Scientist: An arginine sits just past the N-terminal strand of our target, the bacterial acyl-coenzyme A thioesterase THEM4, and an 87-residue minibinder is modelled against it.

The target sequence is: MTSEVRLVARDRRIAGRDGTFEFDPHHCFACGELNEHGLHLQLHTDAERSWAELVLDARFQGWDGVAHGGIVCTILDEVMGWAVIGRGTWGVTARLGVTFRRPIPIGCAIRVEGRVVQENRRAFRAVGDVRDMATDEVLATAEGTFVAVPPEQLERLKERYKVRRTTESADTTERVASASPAGRTS

The starting binder is: DVVEFYRLSEESARRFAERFEREPDREVLRIIEELGGERLRPARSSGNTILIVSPETNRLYVIRGRPSEEQLRAAIREILKEIEELR

Here is the predicted structure of the unmutated complex.
Amino acid sequence: MTSEVRLVARDRRIAGRDGTFEFDPHHCFACGELNEHGLHLQLHTDAERSWAELVLDARFQGWDGVAHGGIVCTILDEVMGWAVIGRGTWGVTARLGVTFRRPIPIGCAIRVEGRVVQENRRAFRAVGDVRDMATDEVLATAEGTFVAVPPEQLERLKERYKVRRTTESADTTERVASASPAGRTS
Amino acid sequence: DVVEFYRLSEESARRFAERFEREPDREVLRIIEELGGERLRPARSSGNTILIVSPETNRLYVIRGRPSEEQLRAAIREILKEIEELR
């Protein structure tokens, strides 16, 4: 009867090599705000890496309260792909390899990171990992190859998603901005 | 109950408002009008997610979870309070 309604700001801005940009809300299963059934990852990036922090709920389980391996792959693919976007282009996944080191329980707070380790013309090799936020234990690792879309296709994608430069800081929403781990930002 | 919102550029807010005017959610629009928020433009995406754009304040509000009418009214009242605070 007297439910309290909270308004929560969401950070949609991505920092990259060429500045800070924002996108319209969209329907991606991994990060799209408008996909009711998706993961709703809140992605962060700077010039060096990308990351997301999350807790997977039971909708994403496989066996016995453990995150489905394919969901973990989806998260790593998305985060690593955003590291490529931070380098100024959009890529499609050509290859993704994931090593699962430990089960990821439903309800576990995890941090997923990605970064580009090699860039050769239109190909980007990226690595990623999943860590338990409480213990810093590596739960999964990944390597992949992403191929930049042709320039004409890149322009069409930017128009479709209304990619635009922003002058406002993504950190104006304190509750969302405080998700960064202590000691990582100075 | 949580209502998520996104800050938009003026151009994006205009584009959402134009799209929502073409295909409004009539049930949500009725409730908005009853509560005095006629500048808000609602739509519904697949899976019953309610979208409300406020072009005056460059905000897109997202309401998930198939709210009851009572819950929806509470959410819209809170949205209207935020808009008034931003003026």

How do they meet?

Colleague: Every structure and every verdict on binding here comes from computation, not measurement. That arginine is target R10. The binder's first strand pairs with the target backbone at R6, V8 and R10, while its third helix lies against target V5 and L7. Other binder residues reach target loops around P25 and E33.

Scientist: The first trial makes the binder substitutions E4→Y, R7→Y and L8→W. E4 forms a salt bridge with target R10, R7 grazes target A9 and E22, and L8 rests on target P25. What happens?

Colleague: The variant is a poorer predicted binder, with no reliable placement on the target. Losing the charge pair or crowding the strand with aromatic rings could be responsible. The starting design remains the current lead.

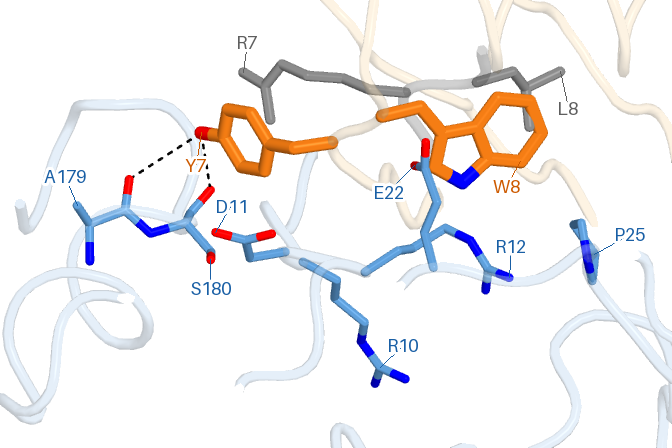
Binder R7→Y and L8→W near target R10, E22 and P25, with old side chains gray, new ones orange and target residues blue. In every panel, a dashed line is a polar contact in that particular model; only those that persist from model to model count as bonds in the text.

Scientist: What about R66→H, in a loop with no lasting target contact, and I79→L, where the third helix brushes target L7?

Colleague: The pair is predicted to be harmless, but brings no gain and is not kept. H66 makes no stable contact either, and L79 brushes the same leucine, so these peripheral changes probably leave the interface much as it is.

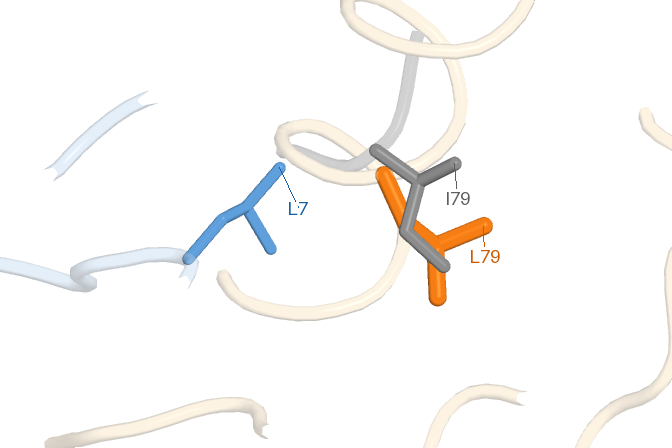
Binder I79→L beside target L7.

Scientist: V3→D and F5→I both alter the first strand. V3 pairs with the backbone of target R6 and V8 and touches L7. F5 pairs with target V8 and R10 and covers L7, V8 and A9.

Colleague: The modelled interaction gets far weaker, and no dependable pose emerges. I suspect that aspartate, charged and a poor strand former, is ill suited beside target L7, but the trial does not separate the two substitutions.

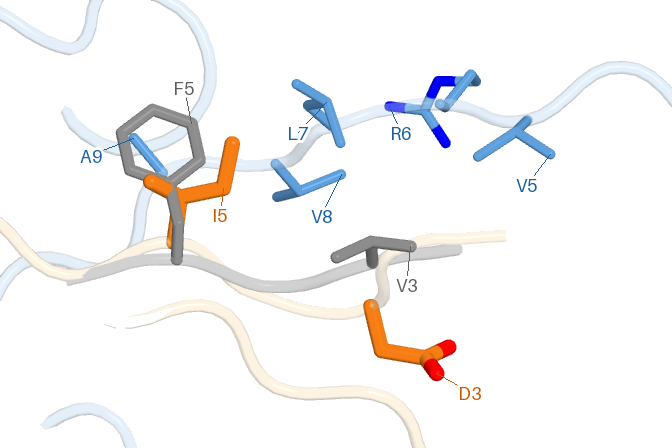
Binder V3→D and F5→I, laid onto the earlier design's pose, along target V5 through A9.

Scientist: Next come N48→Q and R64→S. Loop residue N48 has a backbone hydrogen bond to target E36. R64, in the fourth strand, hydrogen bonds to target H40 and the backbone of E33, and also leans on H40.

Colleague: Together they are computed to be unfavorable, and the binder's position becomes uncertain. Serine is probably too short to replace the arginine's contacts, although the glutamine may contribute too.

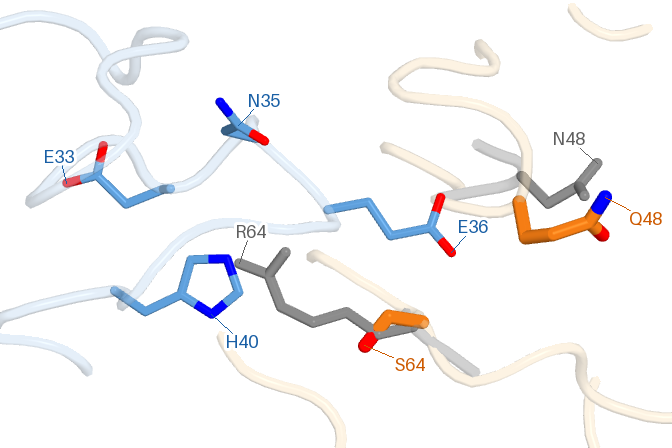
Binder N48→Q and R64→S, laid onto the earlier design's pose, near target E33, E36 and H40.

Scientist: And G47→P alone? That loop glycine only skims target E36.

Colleague: The modelled interaction is essentially unchanged, so the current lead stands. Proline finds no regular partner, and binder N48 loses its backbone bond to target E36, which suggests that this bond is dispensable.

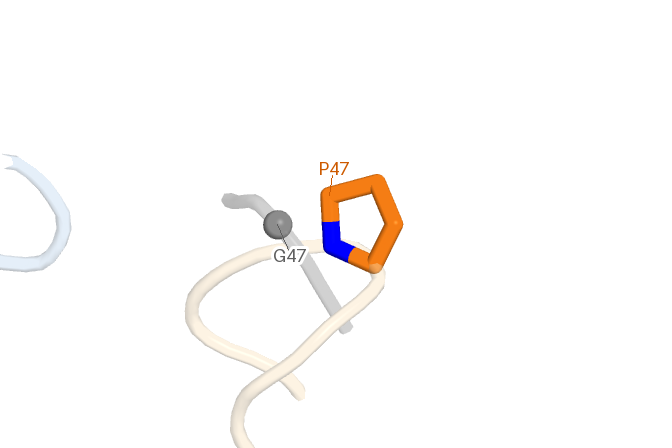
Binder G47→P, with the old binder laid onto the new pose and no target residue close enough to draw.

Scientist: A74→E puts a charge on the third helix, where alanine just reaches target V5. Does it matter?

Colleague: It is computed to be neutral and is not carried forward. Glutamate now lies against target V5, but the added contact apparently offers no net benefit.

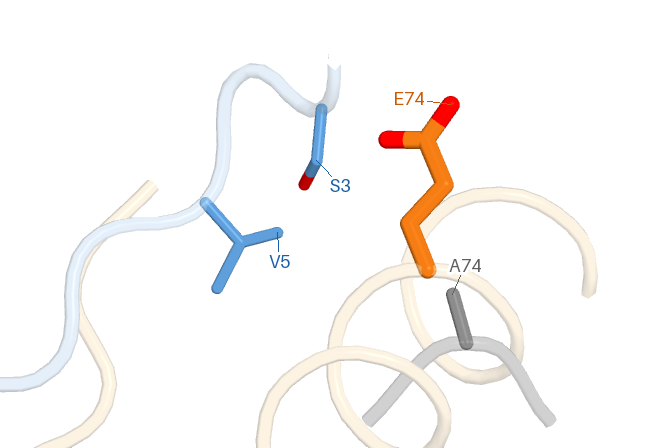
Binder A74→E near target S3 and V5.

Scientist: Back on the first strand, we have F5→V and Y6→F. F5 covers target L7 through A9, while Y6 lies against target R10, R12 and E33.

Colleague: This is about as good a predicted binder as the start, which stays the current lead. The valine keeps the backbone bonds but loses target A9. F6 trades target R12 for P25, and binder R7 comes near the like charge of target R13. The large ring at position 5 and the hydroxyl at position 6 both seem nonessential.

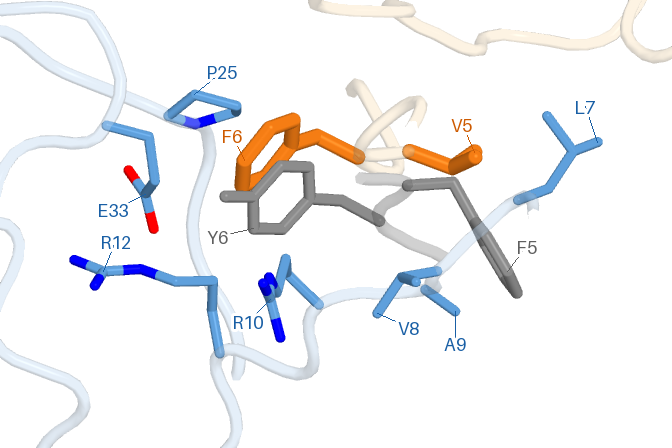
Binder F5→V and Y6→F among target L7 through R10, R12, P25 and E33.

Scientist: How do V2→W, F16→K and A74→L fare? V2 sits against target V8, while helix residues F16 and A74 lightly touch target P25 and V5, respectively.

Colleague: The combination is predicted to be harmful, and it leaves no trustworthy pose to inspect. Tryptophan might crowd the paired strands, or lysine might disturb the binder's fold by replacing a hydrophobic ring.

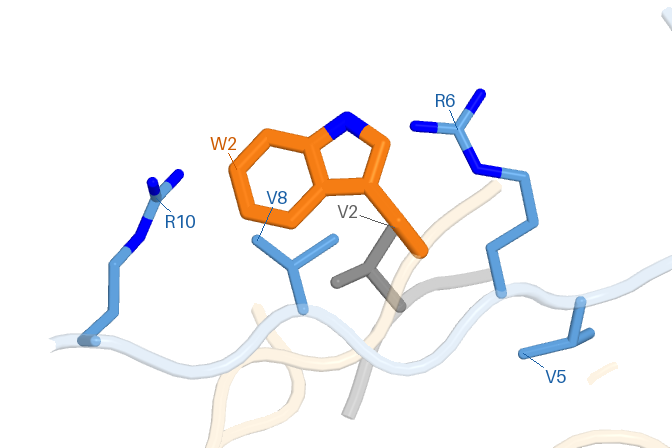
Binder V2→W near target V5, R6, V8 and R10.

Scientist: Then there are D1→M and F5→G. D1 has a backbone bond to target R6, and F5 still spreads over target L7, V8 and A9.

Colleague: The modelled interaction gets far stronger, and this becomes the current lead. M1 pairs with the backbone of target E4 as well as R6, and rests on target V5. G5 gives up the ring's packing but retains the backbone bonds. Binder R7 gains a salt bridge to target E22, binder S9 meets target K162, and binder A74 replaces E78 against target V5. Methionine may secure the strand's end while a small residue at position 5 lets the binder settle closer, though neither is tested alone.

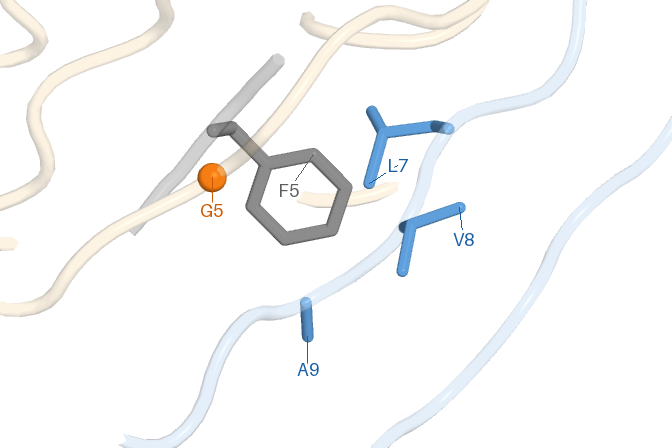
Binder F5→G opposite target L7, V8 and A9.

Scientist: On that background, what does T49→M do? The threonine, in the third strand, hardly reaches target E36.

Colleague: It is predicted to be harmless, without earning a place in the current lead. Methionine extends to target L34 and E36, and binder L51 also meets L34. Extra packing there seems insufficient by itself.

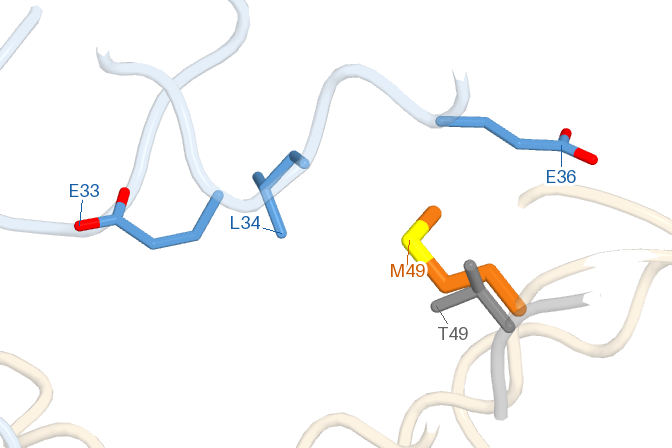
Binder T49→M near target E33, L34 and E36.

Scientist: Another trial combines Y6→D, L60→I and Q71→H. Y6 lies against target R10, R12 and E33, L60 in the fourth strand touches target P25, and Q71 in the third helix grazes target S3 and V5.

Colleague: That gives a much poorer predicted binder, with no credible docking arrangement. Aspartate removes a ring and puts negative charge near target E33, a plausible cause, but the branched isoleucine could also fit badly beside target P25.

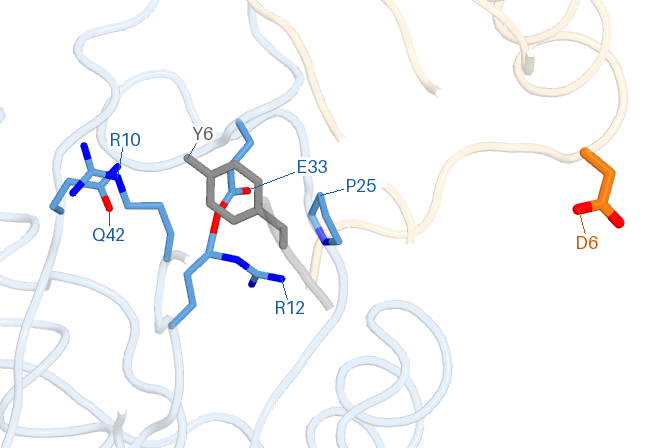
Binder Y6→D, laid onto the earlier design's pose, near target R10, R12, P25 and E33.

Scientist: What of E82→H? In the current lead, this third-helix glutamate touches target L7 and R175 and forms a salt bridge with the arginine.

Colleague: The substitution is predicted to be helpful, and it joins M1 and G5 in the current lead. Histidine keeps the contact with target L7 and loses those with R175. Its ring may suit the leucine better than a carboxylate does, but the contacts alone do not explain the gain.

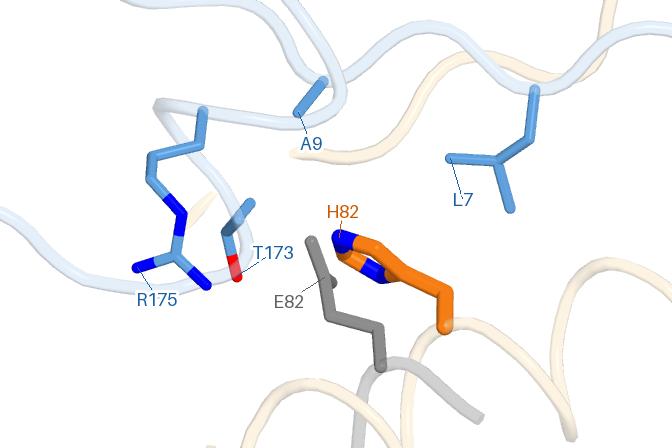
Binder E82→H among target L7, A9, T173 and R175.

Scientist: Now take E4→Y, G5→V and T49→L. E4 has its salt bridge to target R10, G5 makes only backbone bonds to target V8 and R10, and T49 skims target E36.

Colleague: These are computed to be strongly unfavorable. Tyrosine lies on target V8 and R10 without the salt bridge, valine meets target L7 and V8, and leucine reaches target L34 and E36. Binder S46 gains a hydrogen bond to target E36, but binder R64 loses its bond to target E33, and binder E78 displaces A74 at target V5. That reverses a shift seen when glycine came in, so bulk at position 5 may change how the binder sits. Valine's earlier tolerance fits, since it then replaced an already bulky residue. Still, E4→Y appears in both this and another losing variant.

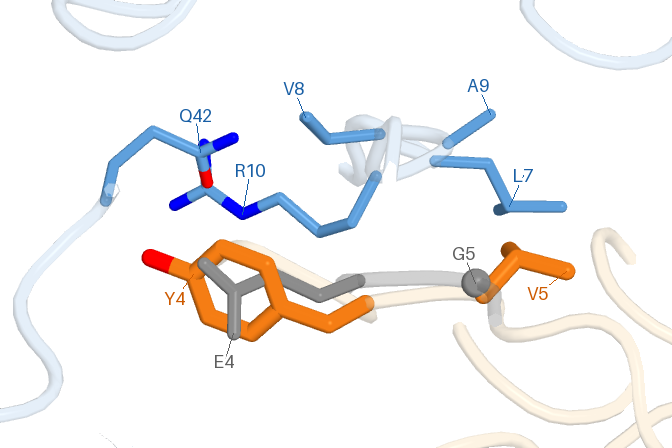
Binder E4→Y and G5→V near target L7 through R10 and Q42.

Scientist: R59→K changes the fourth strand, and E85→D and L86→F change the end of the third helix. E85 brushes target V176, and the others have no persistent contact. What is the result?

Colleague: The modelled interaction gets weaker, so they are dropped. None of the new side chains holds on to the target, while binder S9 gains target R164 and binder E78 gains target V5. The contacts give no clear reason, though aspartate's low helix propensity might matter.

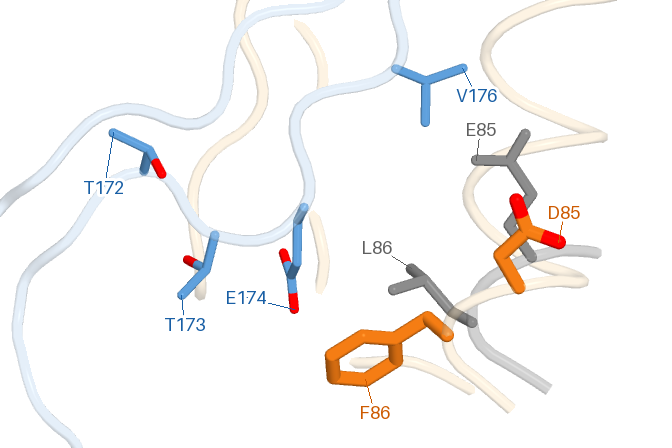
Binder E85→D and L86→F near target T172, T173, E174 and V176.

Scientist: And G5→A, Y6→H and T49→M? G5 pairs with the target backbone, Y6 now rests on target R10, P25 and E33, and T49 just reaches target E36.

Colleague: This variant is a better predicted binder and becomes the current lead. Alanine keeps the pairing and touches target A9, histidine retains the tyrosine's partners, and methionine meets target L34 and E36. Binder R7 and S46 gain hydrogen bonds to target S169 and E36, respectively, and binder S9 reaches target R164. Meanwhile, binder V2 leaves target V8, binder F16 leaves target L34, and binder E4 loses its salt bridge. A methyl group may fill the space at position 5 without crowding it. Since T49→M alone was neutral, the gain probably involves A5, H6 or the combination.

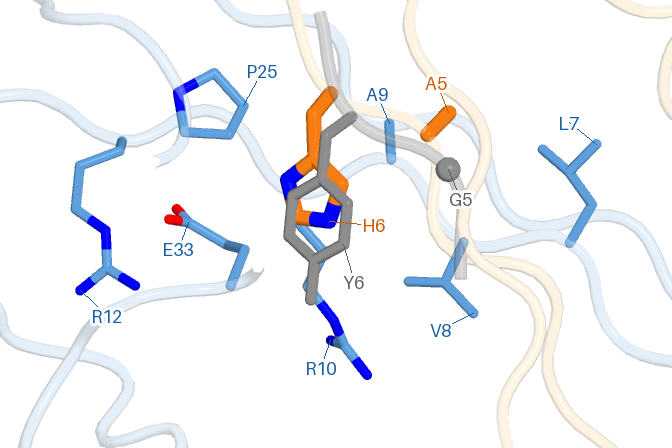
Binder G5→A and Y6→H among target L7 through R10, P25 and E33.

Scientist: Which design comes out best overall?

Colleague: That one, a far better predicted binder than the start, with a confidently modelled interface. It carries D1→M, F5→A, Y6→H, T49→M and E82→H.

Its sequence is: MVVEAHRLSEESARRFAERFEREPDREVLRIIEELGGERLRPARSSGNMILIVSPETNRLYVIRGRPSEEQLRAAIREILKHIEELR

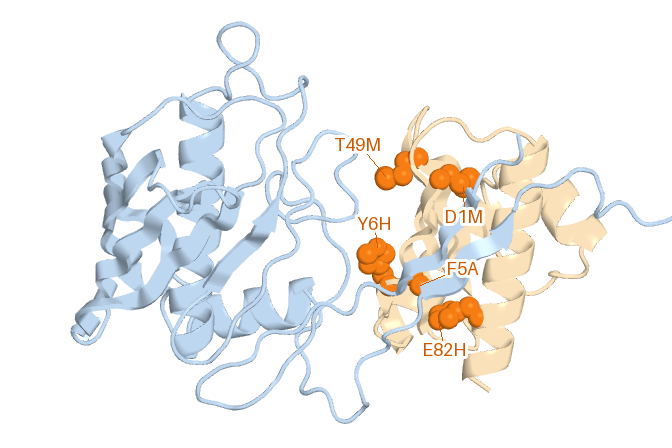
The whole final complex, with the target pale blue, the binder pale orange and side chains that differ from the start as orange spheres.

Scientist: So what does this target want from a binder?

Colleague: The predictions favor a binder strand paired along the target backbone from E4 to R10. On that strand they favor methionine at position 1 against target V5, valine at 3 against target L7, alanine or glycine at 5, and a ring at 6 against target R10, P25 and E33. Most of these preferences are inferred from combined substitutions, whereas histidine at 82, beside target L7, is favored on its own.

Around the strand, the best model places binder R7 among target D11, E22 and E168, binder S9 and S12 at target D24, binder L8 and L60 on target P25, and the long binder R64 at target E33 and H40. The predictions argue against aspartate at binder positions 3 or 6 and bulk at 5, and suggest caution with large aromatics at 2, 4, 7 and 8 or a short side chain at 64. Added contact alone, as at 49 or 74, brings no predicted gain.